# Mutating a minibinder against autophagy-related protein 8f

The target was autophagy-related protein 8f.

Target sequence: MAKSSFKQEHDLEKRRAEAARIREKYPDRIPVIVEKAEKSDIPTIDKKKYLVPADLTVGQFVYVIRKRIKLSAEKAIFIFVDNVLPPAGALMSSVYEEKKDDDGFLYVTYSGENTFGFGSP

Starting binder: MSEAEKQYYKILKLMPDKEEVEEIYESSKTKEELIEKLNELKEEFRKEMDENDDDDENDLLMMDILLIDMIIDLFEAE

Computed backbone of the complex, before any changes:
């Protein structure tokens, strides 16, 4: 998480205030930051912040990311939270409560490879 | 009820302000009319995003557009 461009662009107090404001104003939404894994050759997403319905599944969110980056149907995509692949059937709200950052955002990394952080060249 | 219609209702539940999508679904006589009207609604939301400086409201509209895309893809595959 220290290498998140969102965290580099916004200091902690601003991120914390933003997440708290979102949760207060939109309690049925999950504030999610989506970023590409540094070493993945998958297209870079042009929008990082998403206000995700609480009952959206991880699998449905993967679909959302695929649509946003216009990924070809034959190419694989995986998402990671805290370097772990969450189950596709899990609710985003459940993942949020377990894995949200101290700043109140859920950080999601996507990759074309299912081995996050292991230095694939 | 078809599998596509079952999935539509599941996606619809994810949309807190679902009334406009419901009205389009119930008033459309064909799949082609439904998809056309849903694409028009997405363009309305994009215009609202262009006119609005509130990042939160624009993030909500973007998610609604993506959920509408999910519905469109559902019926295009049918």
């Amino acid at each position: 998480m220290a290498k998140s461009s969102f965290k580099q662009e916004h200091d902690l107090e601003k991120r914390r205030a933003e997440a708290a404001r979102i949760r207060e104003k939109y309690p049925d939404r999950i504030p999610v930051i989506v970023e590409k894994a540094e070493k993945s050759d998958i297209p870079t997403i042009d929008k990082k912040k998403y206000l995700v319905p609480a009952d959206l599944t991880v699998g449905q969110f993967v679909y959302v990311i695929r649509k946003r980056i216009k990924l070809s149907a034959e190419k694989a995509i995986f998402i990671f939270v805290d370097n772990v692949l969450p189950p596709a059937g899990a609710l985003m709200s459940s993942v949020y409560e377990e894995k949200k950052d101290d700043d109140g955002f859920l950080y999601v990394t996507y990759s074309g490879e299912n081995t996050f952080g292991f230095g694939s060249p | 009820m078809s599998e596509a219609e079952k999935q539509y209702y599941k996606i619809l539940k994810l949309m807190p302000d679902k009334e406009e999508v419901e009205e389009i679904y119930e008033s459309s006589k064909t799949k082609e009319e439904l998809i056309e009207k849903l694409n028009e609604l997405k363009e309305e939301f994009r215009k609202e995003m262009d006119e609005n400086d509130d990042d939160d409201e624009n993030d909500l509209l973007m998610m609604d557009i993506l959920l509408i895309d999910m519905i469109i893809d559902l019926f295009e595959a049918e």

Every structure and binding outcome here was predicted by computation, not measured.

## Step 1: Asp56Phe/Asp59Arg/Leu60Val

With Asp56Phe/Asp59Arg/Leu60Val in place, the binder was predicted to bind more loosely. Phe56 gained packing, but the aspartates' salt bridges to target Arg21, Lys47 and Lys49 disappeared, and Arg59 put a positive charge beside that same Lys47. The shorter Val60 lost target Arg29 and Leu51. The starting binder remained the parent sequence, the base for further mutations.

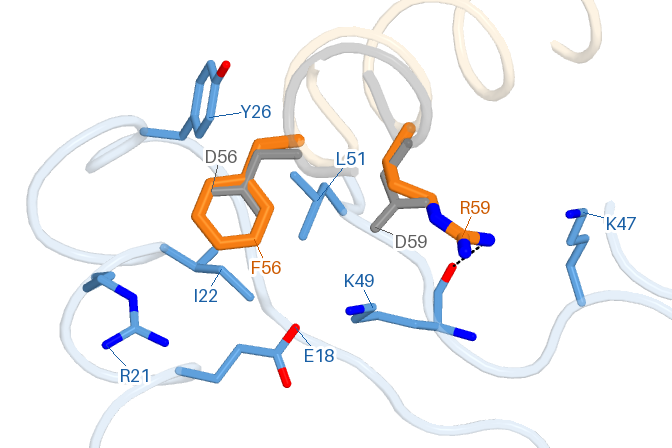
Asp56Phe and Asp59Arg (old side chains gray, new orange), with target residues including Arg21, Lys47 and Lys49 in blue. Throughout, dashed lines are the polar contacts of just the one model drawn; a bond that most other predictions lack is treated as absent in the text.

## Step 2: Leu60Glu/Met70Tyr

Relative to the parent sequence, Leu60Glu/Met70Tyr was predicted to disfavor complex formation and was dropped. Glu60 formed a salt bridge with target Arg29 but lost target Leu51, while Tyr70 kept methionine's partners. The cost of partly burying a charge may have outweighed the new bridge.

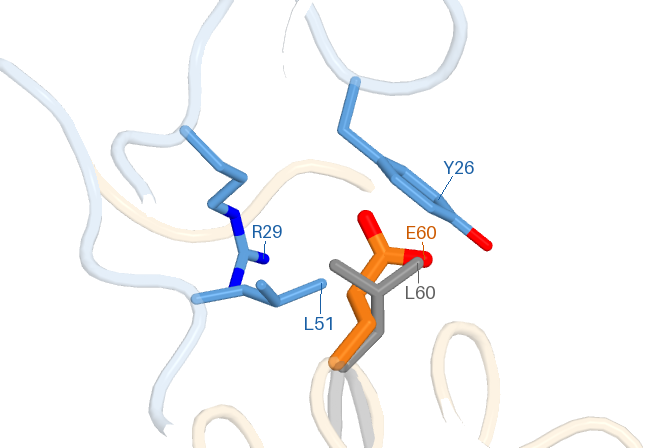
Leu60Glu with target Tyr26, Arg29 and Leu51.

## Step 3: Glu43Asp/Asp55Glu/Leu60Phe

Carrying Glu43Asp/Asp55Glu/Leu60Phe, the binder was expected to bind better, and it became the parent sequence. The longer Glu55 reached target Lys49 for a salt bridge, despite approaching the target's acidic Glu18. Phe60 lost target Leu51 but lay against target Tyr26 and Arg29, whose flat groups suit an aromatic ring. Either mutation could have helped; Asp43 made no lasting contact.

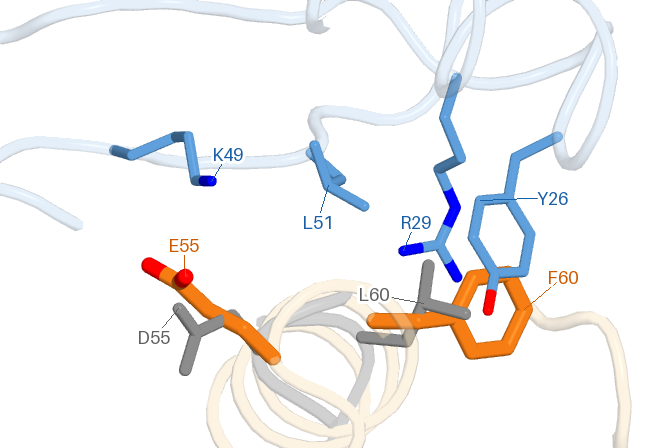
Leu60Phe and Asp55Glu with target Tyr26, Arg29, Lys49 and Leu51.

## Step 4: Ile11Gln/Asp56Met/Asp73Glu

Ile11Gln/Asp56Met/Asp73Glu greatly hindered predicted binding and was discarded. Gln11 stayed peripheral, and Glu73 preserved aspartate's contacts. Met56 traded the salt bridge with target Arg21 for nonpolar packing, suggesting, as in step 1, that this spot preferred an acid.

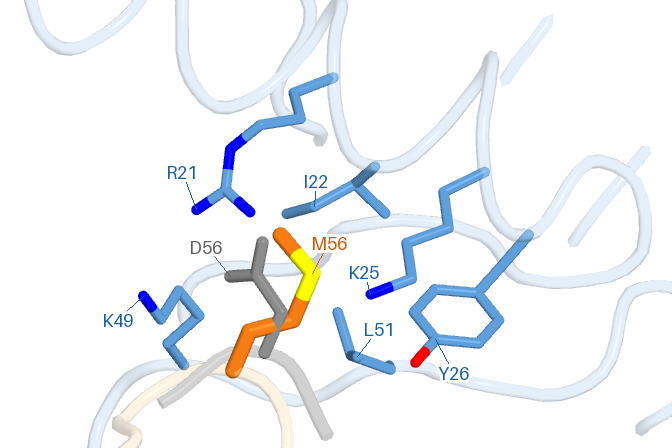
Asp56Met with target Arg21, Ile22, Lys25 and Tyr26.

## Step 5: Asp54Trp/Phe60Trp

Modelled engagement of the target by the Asp54Trp/Phe60Trp variant waned sharply. The binder shifted, with Trp60 settling among target Ile22, Pro31, Leu51 and Phe105. Trp54 gave up a salt bridge to target Lys25 and spread across a patch including target His10, Lys14 and Arg15. Extensive packing apparently did not compensate for the rearrangement, and the parent sequence stood.

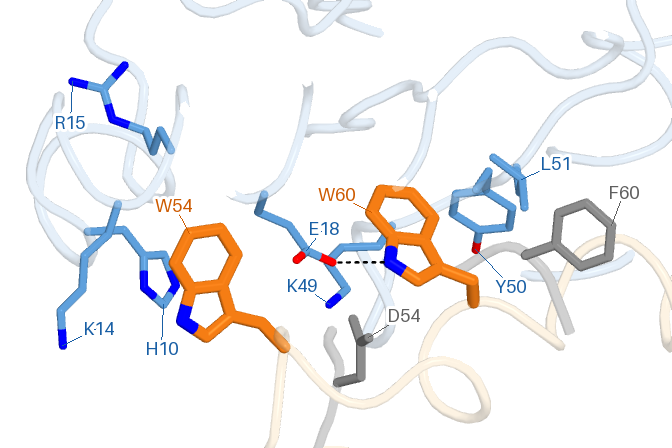
Phe60Trp and Asp54Trp, with the old binder overlaid on the new pose, near target His10, Glu18, Lys49 and Leu51.

## Step 6: Glu57Arg/Phe60Val/Asp73Asn

Once Glu57Arg/Phe60Val/Asp73Asn was introduced, predicted binding loosened, so it was not kept. Val60 again fell short of target Arg29. Neutral Asn73 lost both the salt bridge to target Lys67 and the hydrogen bond to target Tyr63. Either site could explain the decline, while Arg57 only grazed the target.

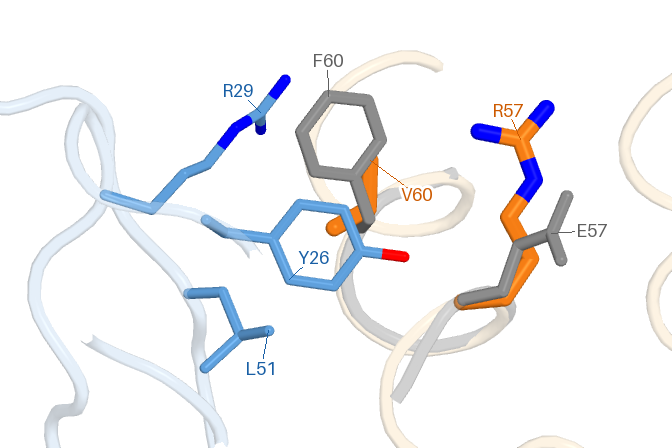
Phe60Val and Glu57Arg with target Tyr26, Arg29 and Leu51.

## Step 7: Phe60Trp/Met63Ile

Compared with the parent sequence, Phe60Trp/Met63Ile strongly disfavored the modelled complex and was rejected. Trp60 entered the same pocket as in step 5. Ile63 lost target Arg29, Tyr50 and Leu51 while gaining target Val64. A branched side chain may have fitted less well than flexible methionine, though its effect could not be separated from tryptophan's.

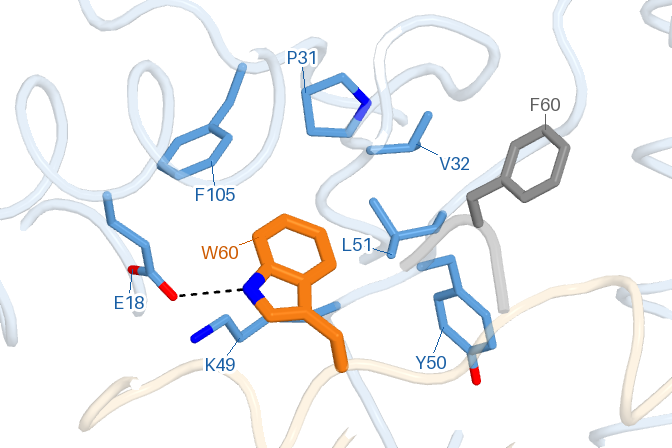
Phe60Trp, with the old binder overlaid on the new pose, among target Glu18, Pro31, Leu51 and Phe105.

## Step 8: Glu55Tyr/Asp64Tyr/Asp73Val

With Glu55Tyr/Asp64Tyr/Asp73Val, the binder was predicted to bind far worse than the parent sequence, which was retained. The three acids, all on the binder's fourth helix, had paired with target Lys49, Arg29 and Lys67, respectively. Removing them plausibly hurt, but the variant could not be placed reliably, leaving its contacts unknown.

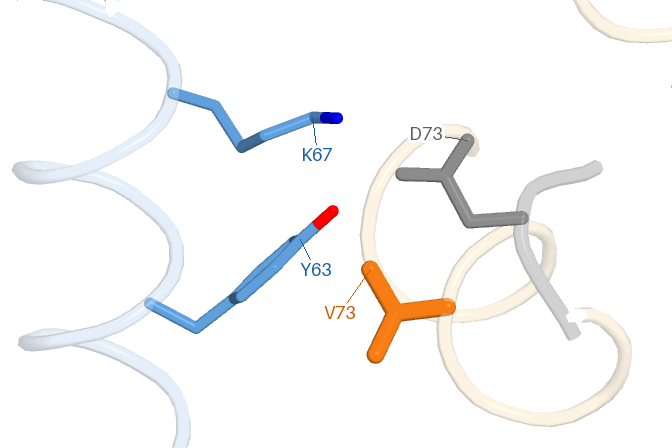
Asp73Val with target Tyr63 and Lys67.

## Step 9: Glu57Asp/Met63Val

For this binder, Glu57Asp/Met63Val hindered computed binding and was set aside. Asp57 gained a salt bridge to target Lys25 and a hydrogen bond to target Tyr26. However, Val63 kept only target Tyr50 from methionine's broad footprint, a loss that probably outweighed those gains.

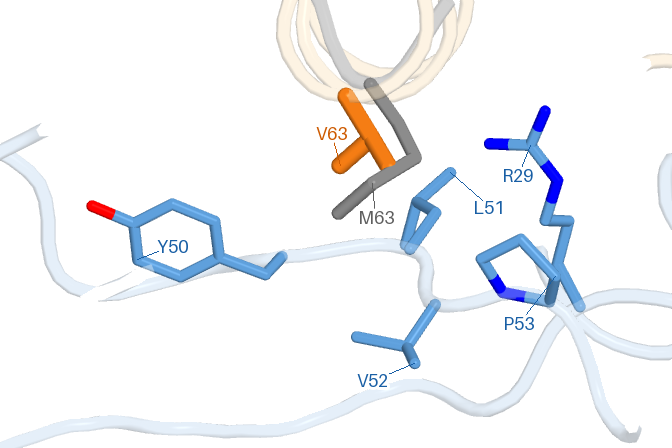
Met63Val with target Arg29 and Tyr50 through Pro53.

## Step 10: Lys6Arg/Asp17Asn/Met62Leu

Predicted engagement intensified with Lys6Arg/Asp17Asn/Met62Leu, and all three mutations joined the parent sequence. Arg6 and Asn17 had no stable target partners, and Leu62 rested against target Lys47 as methionine had. The contacts did not explain the gain.

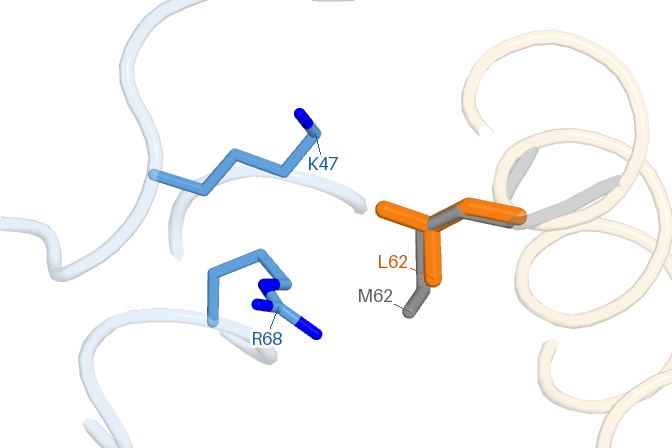
Met62Leu with target Lys47 and Arg68.

## Step 11: Ile11Val/Phe60Trp/Leu66Val

Once it contained Ile11Val/Phe60Trp/Leu66Val, the binder was expected to bind much more loosely, so the parent sequence stayed. This time Trp60 kept phenylalanine's contacts, Val11 remained marginal, and position 66 switched from target Tyr50 to target Val64. No clear cause emerged, although tryptophan at 60 had again accompanied a large decline.

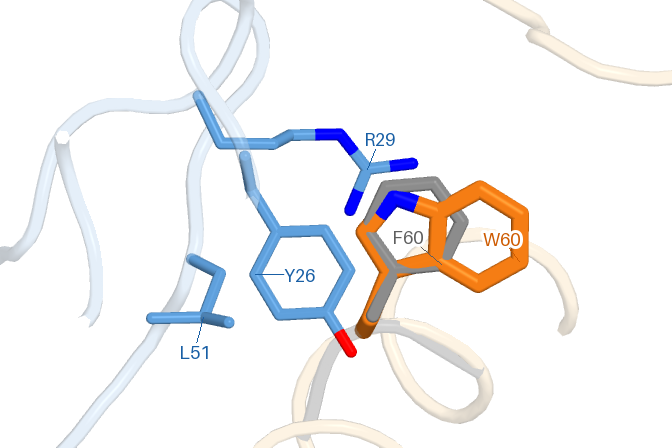
Phe60Trp with target Tyr26, Arg29 and Leu51.

## Step 12: Pro16Lys/Glu22Asn

Relative to the parent sequence, Pro16Lys/Glu22Asn was predicted to favor complex formation and was carried forward. Lys16 only brushed target Arg29, and Asn22 made no lasting contact. Elsewhere, binder Leu14 replaced binder Phe60 in making a backbone hydrogen bond with target Arg29. Binder Asp56 took over the bridge to target Lys25 from binder Asp54 and hydrogen-bonded to target Tyr26. Removing the loop's proline may have let the binder settle differently.

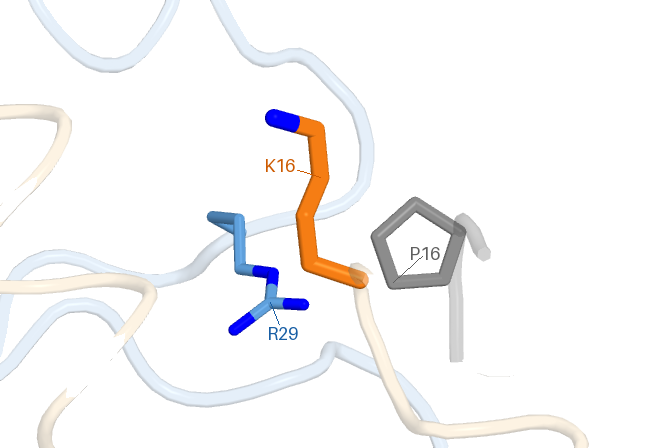
Pro16Lys with target Arg29.

## Step 13: Asn22Asp/Ile24Val/Glu26Lys

Carrying Asn22Asp/Ile24Val/Glu26Lys, the binder was predicted to bind much like the parent sequence, which was kept. All three positions lay on the second helix and had no persistent target contact before or after, consistent with their having little effect.

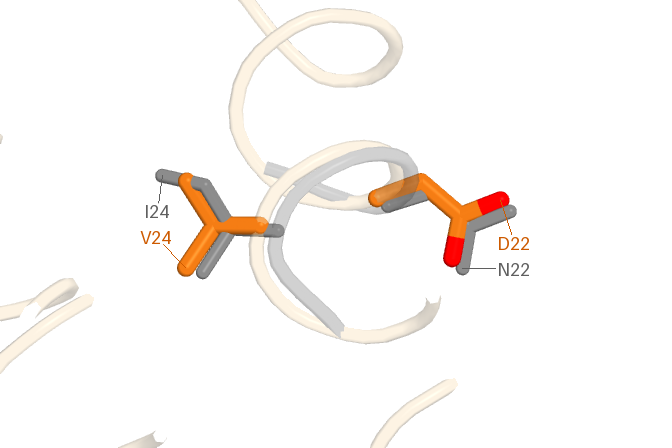
Asn22Asp and Ile24Val, with no target residue near enough to draw.

## Step 14: Met15Val/Asp56Gly/Leu67Phe

Met15Val/Asp56Gly/Leu67Phe severely hindered modelled binding and was dropped. Gly56 surrendered salt bridges to target Arg21 and Lys25 and the hydrogen bond to target Tyr26; glycine may also have destabilized the helix. Position 15 lost only a glancing contact, and Phe67's new packing against target Pro53 and Leu56 did not rescue the variant.

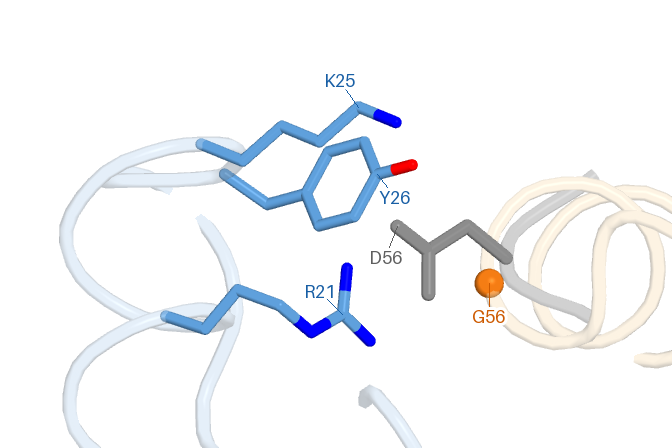
Asp56Gly with target Arg21, Lys25 and Tyr26.

## Step 15: Leu14Lys/Met63Tyr

Computed engagement by the Leu14Lys/Met63Tyr variant fell steeply, leaving the parent sequence unchanged. Lys14, on the first helix, lost target Pro53 and the backbone hydrogen bond with target Arg29. The binder's new Tyr63 lost target Tyr50. Both mutations brought polar groups to a largely nonpolar patch, a plausible mismatch.

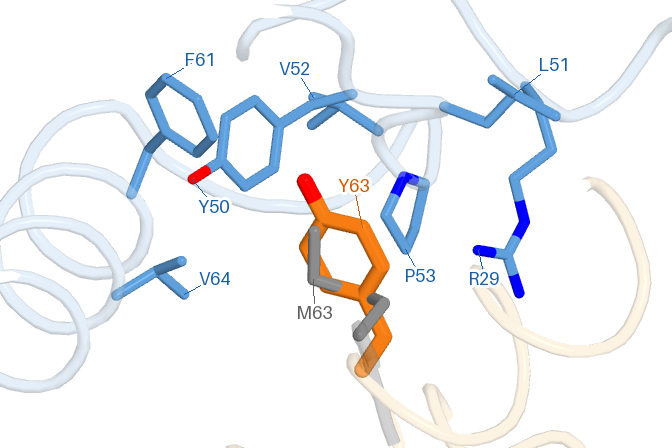
Met63Tyr with target Tyr50, Val52, Pro53 and Val64.

## Step 16: Ile11His/Asp56Tyr/Met63Trp

With Ile11His/Asp56Tyr/Met63Trp installed, predicted binding was looser, and the variant was rejected. His11 hydrogen-bonded to target Gln60, and Trp63 extended to target Leu56 and Phe61. But Tyr56 abandoned aspartate's salt bridges, and binder Asp59 lost its bridge to target Lys49. Those charge pairs may have mattered more than the added contacts.

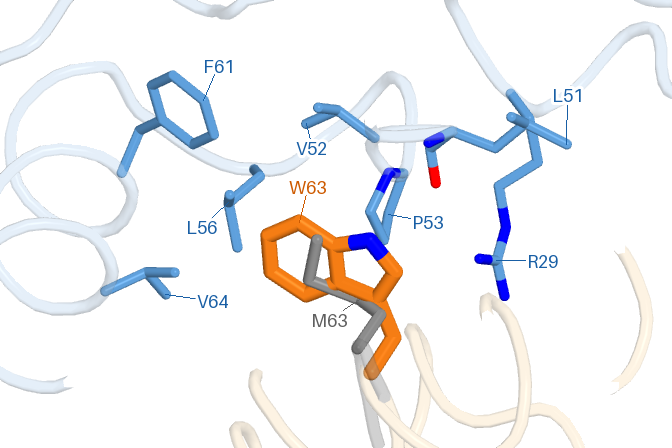
Met63Trp with target Leu51, Val52, Pro53, Leu56 and Phe61.

## The final design

The best design came from step 12 and was predicted to bind far better than the start, with a confidently modelled interface. It carried Lys6Arg/Pro16Lys/Asp17Asn/Glu22Asn/Glu43Asp/Asp55Glu/Leu60Phe/Met62Leu.

Final sequence: MSEAERQYYKILKLMKNKEEVNEIYESSKTKEELIEKLNELKDEFRKEMDENDDEDENDFLLMDILLIDMIIDLFEAE

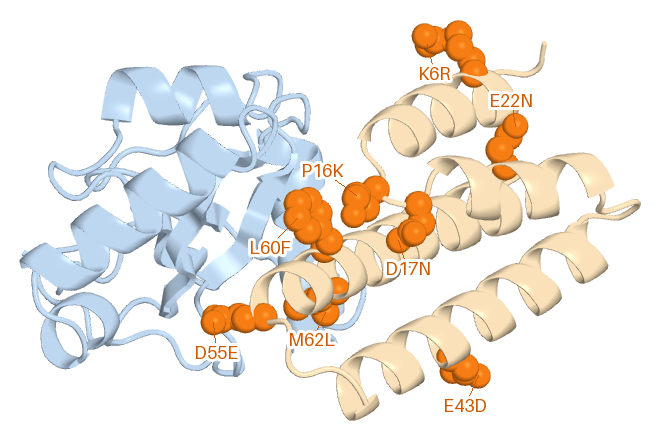
The final complex, with the target pale blue, the binder pale orange and side chains changed from the start as orange spheres.

## What this target wants

The predictions favored a fourth helix with a nonpolar middle and acidic ends. In the middle, binder Phe60 met target Tyr26, Arg29 and Leu51, while flexible binder Met63 covered target Tyr50, Val52, Pro53 and Val64. Binder Leu62, Leu66 and Met70 extended that surface, joined by Leu14 from the first helix.

At one end, binder Glu55 paired with target Lys49, binder Asp56 with target Arg21 and Lys25, and binder Asp59 with target Lys47 and Lys49. At the other, binder Asp73 held target Tyr63 and Lys67.

The predictions disfavored variants that removed those acids, put valine, glutamate or tryptophan at binder position 60, or gave position 63 a branched or aromatic side chain. Because mutations always came in groups, each preference is an inference, but trading salt bridges for extra packing repeatedly went with weaker predicted binding.